Student: The target is a DUF4325 domain-containing protein.

Target sequence: MVTLTIKELIKNFSNDNEAGEILFEQLRHHFNTNTVVTISFKGISEVSSSFVNSAFINLLSYYNFDFIKNQLKIINSTKQINDLIKQRFSFEVSKQATT

Starting nanobody: EVQLVESGGGLVQPGGSLTLSCAASGFTSSNSFSAWYRQAPGKKRELVAGITAKGNAFYMDSVKGRFTISRDNAKNSVYLQMNSLRAEDTAVYYCARRPSGSSGPPPKYHWGQGTLVTVSS

Predicted structure:
Amino acid sequence: MVTLTIKELIKNFSNDNEAGEILFEQLRHHFNTNTVVTISFKGISEVSSSFVNSAFINLLSYYNFDFIKNQLKIINSTKQINDLIKQRFSFEVSKQATT
Amino acid sequence: EVQLVESGGGLVQPGGSLTLSCAASGFTSSNSFSAWYRQAPGKKRELVAGITAKGNAFYMDSVKGRFTISRDNAKNSVYLQMNSLRAEDTAVYYCARRPSGSSGPPPKYHWGQGTLVTVSS
């Protein structure tokens, strides 16, 4: 298990797709070694859809949702952050279920 | 056709320095994400450092403070400055580059052939 604190990992958290891409690549690295990753949102009260899509939703192109649920943990977050992540995953997973 | 060519590897003493270069052809570099990976014998290829299209660099903990990634869009090149080298840095180093994923899932990386770095007394 590894813990990534976003404000330590991303020098100037920009709350956009650039910040998301940095986190995405770290997540891919650890997921490819089958390592559970805990993401800490300490010091961050809200996030944008652009960040969430780039960091987390794009993982669906490489991993199934059950794997992501098991390997990704979130701490020190807020209701806004949790709700946006859940809403974005819920929407994208339901799209993949249609034939 | 995209080609990535790494250079600058070699044999160096512990504590020494090397600069790796990655030159690309057939690739649009101005809106790209670039990274260095390494693979030590018997281990999986691991991420070392990356740099975004806007020039924001990041480093894995094992190299933070010792390695610096940079890019030169005019030369279509990415660099890795490696200082304070240790025996555990011995690996084949790979350049990996792809278009930035600004409007969807990022495309797969193009990979270079690798350049060997050996840190030994």

All structures and outcomes here come from computation rather than measurement.

The first round makes K54R in CDR2 and Y109E in CDR3, numbering sequentially along the chain. Lys54 rests against target Glu18 and hydrogen-bonds to it through the backbone, while Tyr109 hydrogen-bonds to target Glu25. What happens?

Tutor: The predicted effect is positive, and both edits are kept. Arg54 retains the lysine's contacts and adds salt bridges to target Asp16 and Glu18. Glu109 pairs with target Arg28, despite lying near target Glu25. Better charge pairing probably helps, though neither edit can be credited alone.

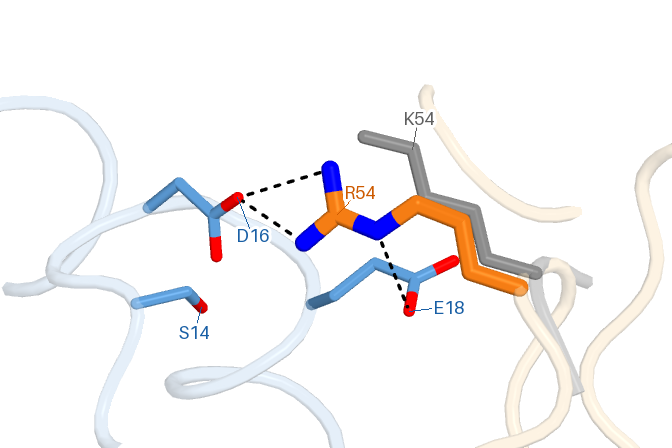
K54R is shown near target Ser14, Asp16 and Glu18, with the old side chain gray, the new one orange and target residues blue. In every panel, a dashed line is a polar contact in that particular model; a bond that most other predictions lack is treated as absent in the text.

Student: Next come T52Y in CDR2 and R98P, G104N and P106Q in CDR3. On the target, Glu18 and Ile22 meet binder Thr52, Glu25 pairs with binder Arg98, Asn58 grazes binder Gly104, and Asn58 and Tyr62 support binder Pro106.

Tutor: This ranks far lower and is dropped. No reliable binding arrangement emerges, so contacts cannot identify the cause. Losing Arg98's salt bridge is one possibility.

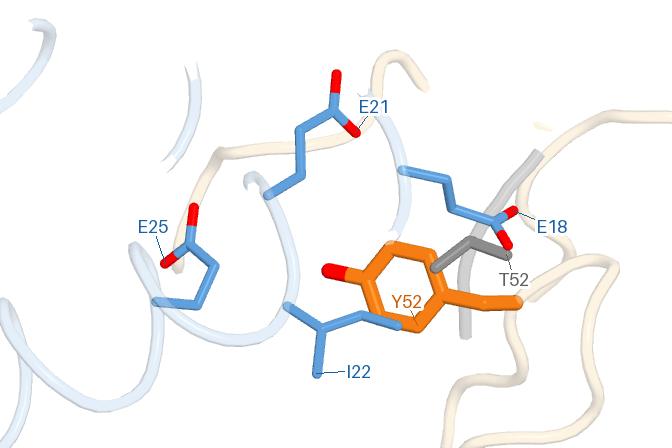
T52Y is shown with target Glu18, Glu21, Ile22 and Glu25.

Student: What about G101S in CDR3? Gly101 only brushes target Asn17 and Glu21.

Tutor: The rank is essentially unchanged, so the edit is not kept. Ser101 brushes the same residues and target Ser54, while binder Ser102 settles against target Asn17. These contacts seem too light to matter.

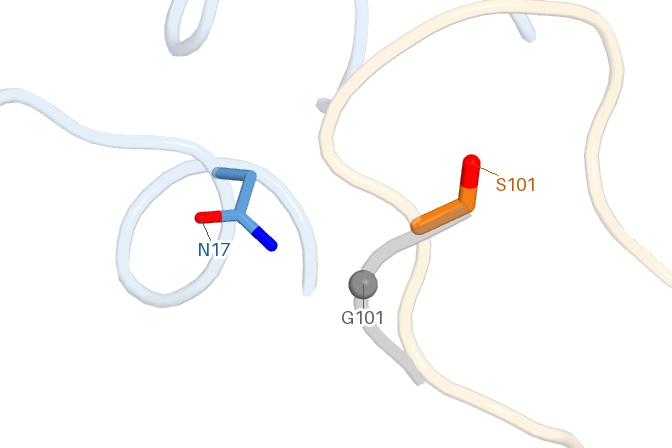
G101S appears beside target Asn17.

Student: And N56Q in CDR2 with P105Q in CDR3? Asn56 grazes target Glu18 and Ile22, and Pro105 grazes target Asn58 and Ser61.

Tutor: The predicted effect is neutral, and the best design so far stands. Gln56 leans on target Ile22, but Gln105 remains peripheral. Framework Tyr37 and Lys44 gain hydrogen bonds to the target without evident benefit.

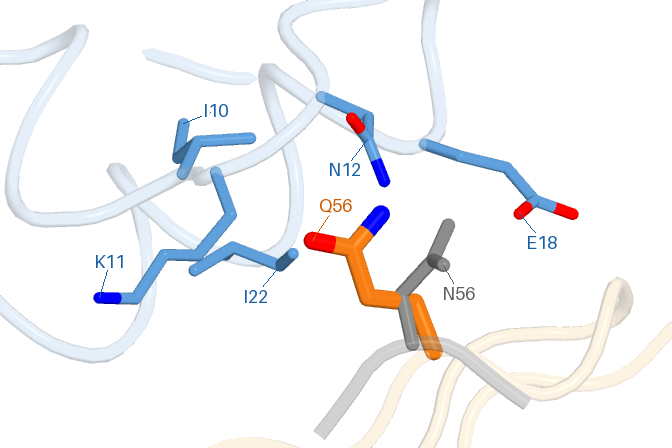
N56Q is shown near target Lys11, Glu18 and Ile22.

Student: Now R98D and S100T, both in CDR3. Arg98 forms a salt bridge with target Glu25, near target Arg28, and Ser100 hydrogen-bonds to target Glu21.

Tutor: The pair is far inferior by the score and is discarded. The binder cannot be placed with confidence. Aspartate may be repelled by the target's glutamates, but the threonine could contribute too.

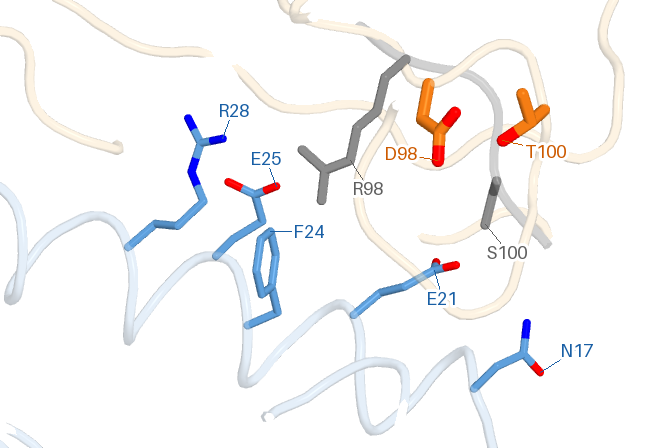
R98D and S100T are shown with target Glu21, Glu25 and Arg28.

Student: Suppose N56Q comes with P106L. Asn56 hardly reaches the target, whereas Pro106 lies against target Asn58 and Tyr62.

Tutor: It ranks about level and is not adopted. Leu106 additionally reaches target Phe24, and Gln56 meets target Ile22 and hydrogen-bonds to the backbone of target Lys11. Extra contacts do not automatically improve a design.

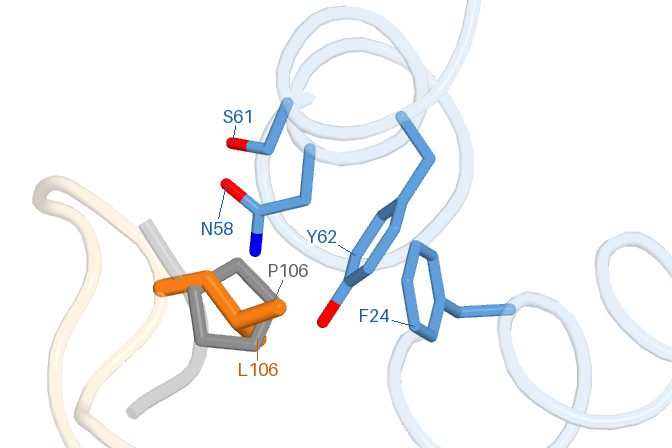
P106L is shown among target Phe24, Asn58, Ser61 and Tyr62.

Student: This round combines N56Q, P99R, G101S and P106L. Asn56 and Gly101 skim the target, Pro99 in CDR3 has no lasting contact, and Pro106 meets target Asn58 and Tyr62.

Tutor: The combination ranks higher and becomes the best design so far. Gln56 rests on target Ile22, Ser101 makes a backbone hydrogen bond with target Ser54, and Leu106 adds target Phe24. Arg99 finds no steady partner. The other edits were neutral earlier, so either replacing Pro99 helps indirectly, perhaps through loop shape, or the edits work together.

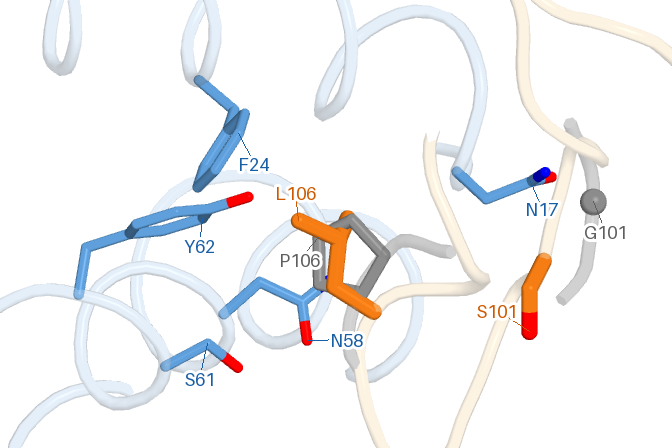
P106L and G101S are shown with target Asn17, Phe24, Asn58 and Tyr62.

Student: What do F33N in CDR1 and S100R do? Phe33 lies across target Glu21 and Glu25, and Ser100 now hydrogen-bonds to target Asn17 and Glu21.

Tutor: Their predicted effect is strongly negative, so neither stays. Asn33 hydrogen-bonds to target Glu21 and Arg100 forms a salt bridge with it. These polar gains may not repay the lost aromatic packing, or arginine may be too bulky here.

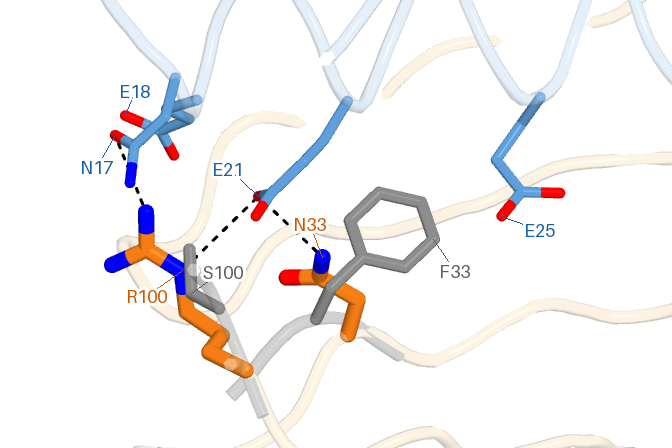
S100R and F33N are shown near target Asn17, Glu21 and Glu25.

Student: Then come F33Y, R98D, S102L and E109R. Phe33 covers target Glu21 and Glu25, and Ser102 in CDR3 touches target Asn17. Arg98 and Glu109 pair with target Glu25 and Arg28, respectively.

Tutor: That ranks far lower and is set aside, with no trustworthy model of the complex. Reversing both salt-bridging charges is a plausible cause, although no edit is isolated.

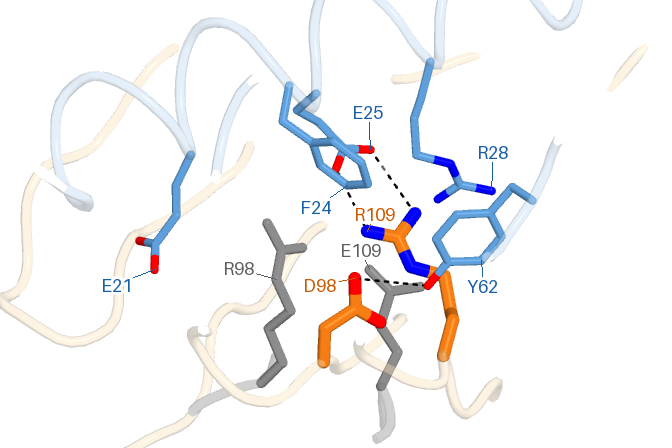
E109R and R98D appear with target Glu21, Glu25, Arg28 and Tyr62.

Student: How about S101T with E109R? Ser101 has its backbone bond with target Ser54, and Glu109 its bridge to target Arg28.

Tutor: By the score this is far inferior, and it is dropped. Thr101 bonds to target Glu21 instead. Arg109 pairs with target Glu25 but sits near target Arg28, which loses its hydrogen bond with binder Tyr37. Position 109 may do better complementing the target's arginine, though S101T clouds that inference.

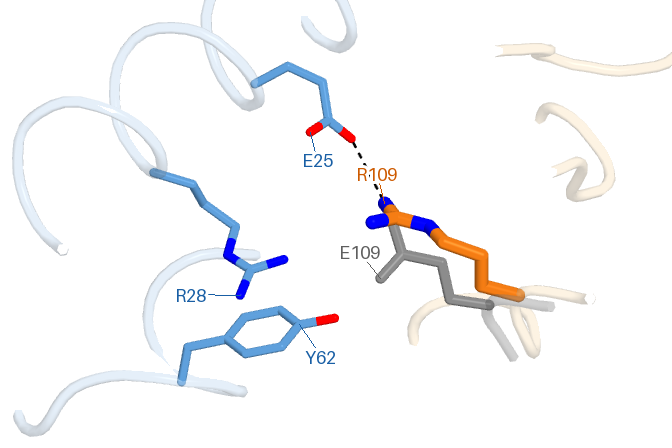
E109R is shown with target Glu25, Arg28 and Tyr62.

Student: Next are F58R in CDR2 and R99L. Phe58 presses against target Ile22 and Glu25, while Arg99 has no stable partner.

Tutor: The predicted effect is large and negative, so both are rejected. Arg58 lies against target Leu9 and Ile22, Leu99 stays unengaged, and framework Met60 loses target Gln26. The ring may fit this helix better, but an indirect effect at position 99 remains possible.

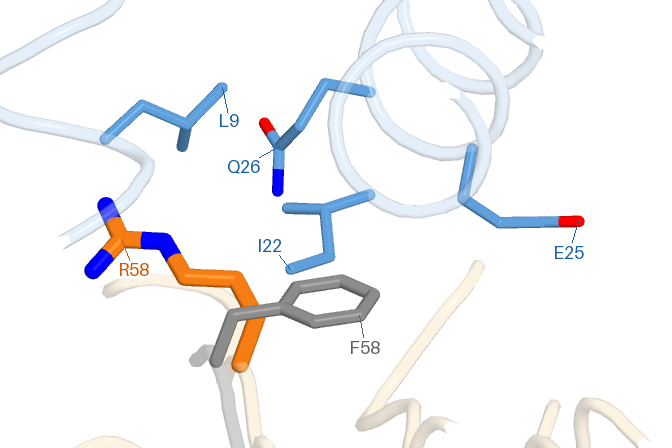
F58R is shown near target Leu9, Ile22, Glu25 and Gln26.

Student: And F58I with L106H? Phe58 covers target Ile22 and Glu25, and Leu106 nestles among target Phe24, Asn58 and Tyr62.

Tutor: It ranks lower and is not kept. Both replacements retain those neighbors, and His106 adds hydrogen bonds to target Asn58 and Tyr62. However, framework Leu47 and Met60 lose target His29 and Gln26, respectively. Looser framework packing, or partly burying a polar histidine, could outweigh the new bonds.

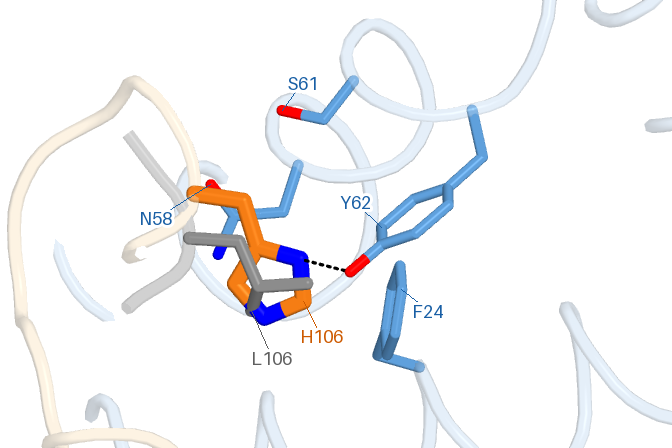
L106H is shown among target Phe24, Asn58, Ser61 and Tyr62.

Student: What if F58I accompanies R54Y? Phe58 has the same contacts as before. Arg54 hydrogen-bonds to target Ser14 and bridges to target Asp16 and Glu18.

Tutor: The design is far inferior by the score and is discarded. Tyr54 merely rests on target Glu18, and Ile58 scarcely reaches the helix. Losing charge pairing and packing together probably undermines CDR2's hold.

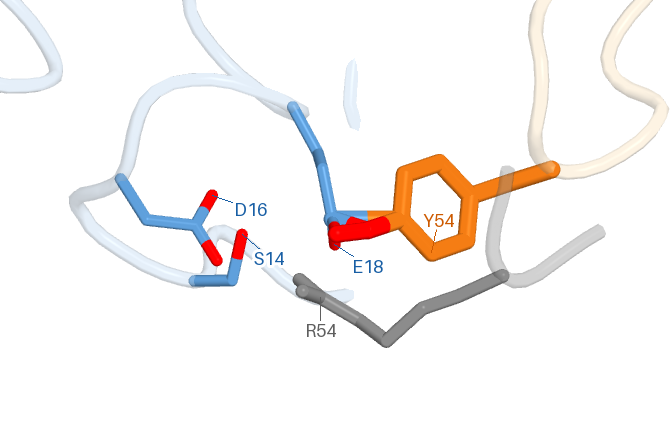
R54Y appears beside target Ser14, Asp16 and Glu18.

Student: Now R54S and E109N. Arg54 pairs with target Asp16 and Glu18, and Glu109 with target Arg28.

Tutor: Here the predicted effect is negative, leaving the best design so far in place. Ser54 still hydrogen-bonds to target Glu18, but Asn109 has no persistent contact. Neutral polar groups seem unable to replace these salt bridges.

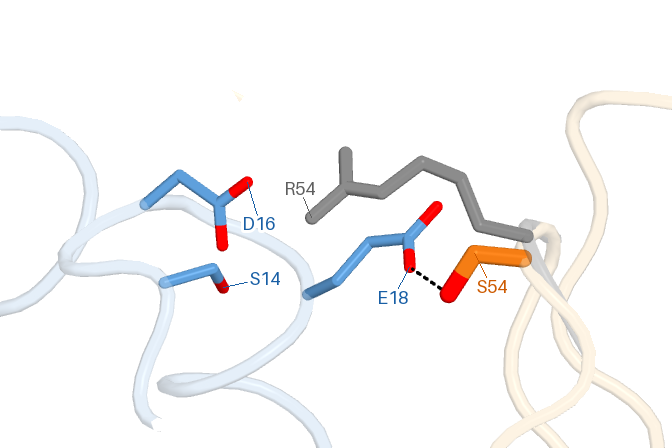
R54S is shown with target Ser14, Asp16 and Glu18.

Student: This round makes F33R, Y59S, S101Q and G104H. Phe33 lies on target Glu21 and Glu25, and Ser101 bonds with target Ser54. Tyr59 in CDR2 grazes target Gln26, and Gly104 grazes target Asn58.

Tutor: It ranks lower, and none is carried forward. Arg33 pairs with target Glu25 but approaches target Arg28, while Ser59 and Gln101 make only glancing contact. His104 meets target Ile57, Leu60 and Ser61 and hydrogen-bonds to target Asn58. Those gains may be outweighed by losing Phe33's ring and Arg54's bridge to target Glu18.

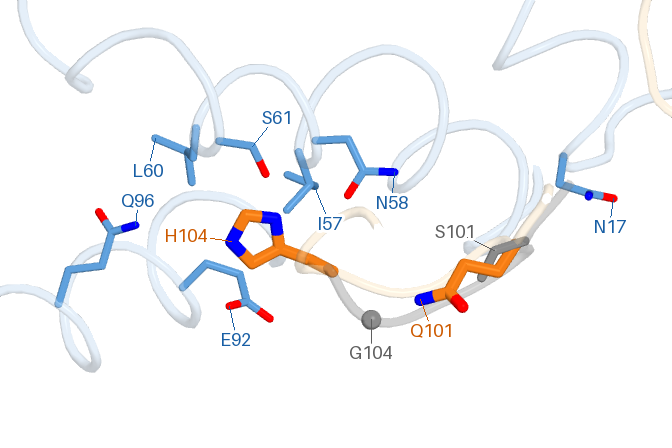
G104H and S101Q are shown near target Asn17, Ile57, Asn58, Leu60 and Ser61.

Student: What does S101M do alone, given Ser101's backbone bond with target Ser54?

Tutor: It is about equal by the score, so serine stays. Met101 fits against target Glu21, Phe24, Ser54 and Asn58, with backbone hydrogen bonds to target Asn17 and Glu21. Binder Ser100 loses its bonds to that same pair, so the changes may cancel.

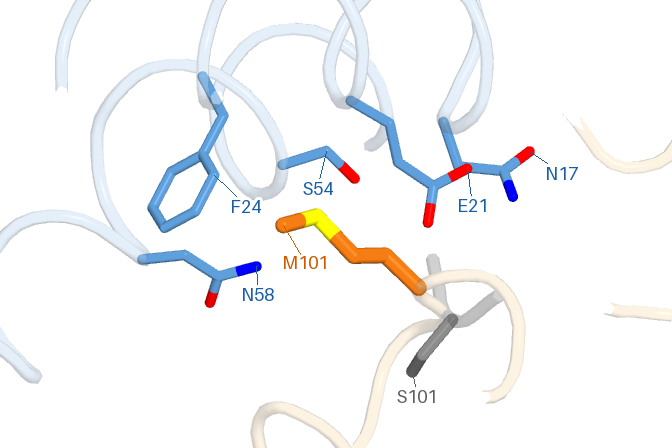
S101M is shown among target Asn17, Glu21, Phe24, Ser54 and Asn58.

Student: And P105Q alone? Pro105 currently has no sustained target contact.

Tutor: This is superior by the score and is kept. Gln105 makes a backbone hydrogen bond with target Asn58, binder Ser102 engages target Ser50 and Asn53, and binder Gln56 bonds to the backbone of target Lys11. Removing proline may let the loop settle more favorably. The edit was neutral alongside N56Q earlier, so its benefit probably depends on the CDR3 edits adopted since.

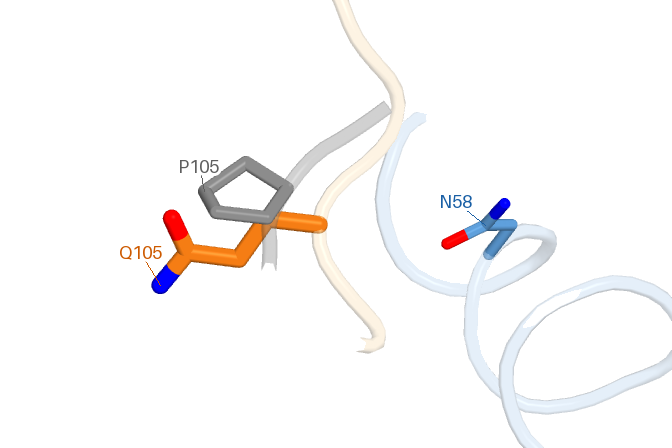
P105Q appears beside target Asn58.

Student: What about N31R in CDR1? Asn31 has no regular partner on the target.

Tutor: The rank hardly moves, and the edit is left out. Arg31 finds no partner either, which likely explains why the added charge achieves little.

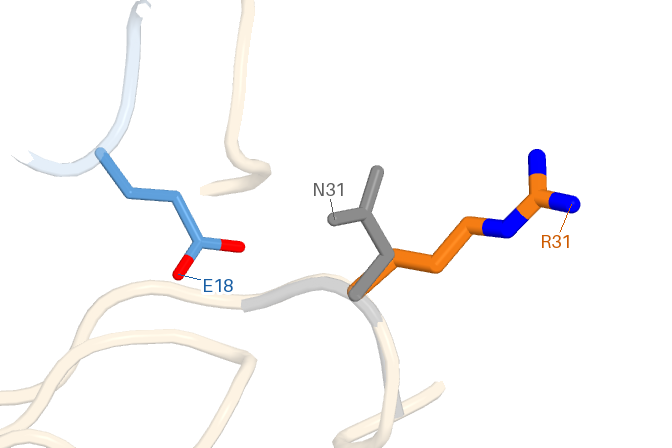
N31R is shown with target Glu18.

Student: Which design is best overall?

Tutor: The one carrying K54R, N56Q, P99R, G101S, P105Q, P106L and Y109E. It ranks far higher than the start, and its interface is predicted with confidence.

Its sequence is: EVQLVESGGGLVQPGGSLTLSCAASGFTSSNSFSAWYRQAPGKKRELVAGITARGQAFYMDSVKGRFTISRDNAKNSVYLQMNSLRAEDTAVYYCARRRSSSSGQLPKEHWGQGTLVTVSS

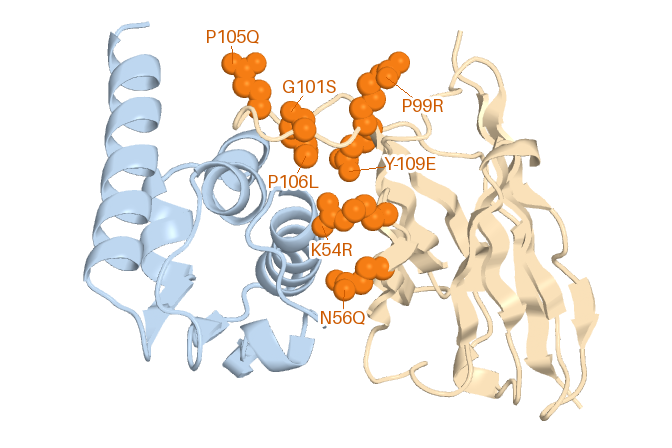
The whole final complex is shown with the target pale blue, the binder pale orange and side chains that differ from the start as orange spheres.

Student: So what does this target want from a binder?

Tutor: The predictions favor locally matched charges: binder Arg54 at target Asp16 and Glu18, binder Arg98 at target Glu25, and binder Glu109 at target Arg28. They favor phenylalanines at binder positions 33 and 58 against the target helix bearing Glu21, Ile22 and Glu25, supported by framework Tyr37, Leu47 and Met60.

In CDR3, they favor hydrophobic Leu106 beside target Phe24 and Tyr62, small polar Ser100 near target Glu21, and, in this loop, Gln105 with its backbone bond to target Asn58. Position 101 tolerates either serine or methionine.

Designs that reverse or remove the paired charges, or trade those rings for polar or smaller side chains, rank lower, though that evidence comes from combined edits. The predictions favor preserving these contacts over adding new ones at their expense.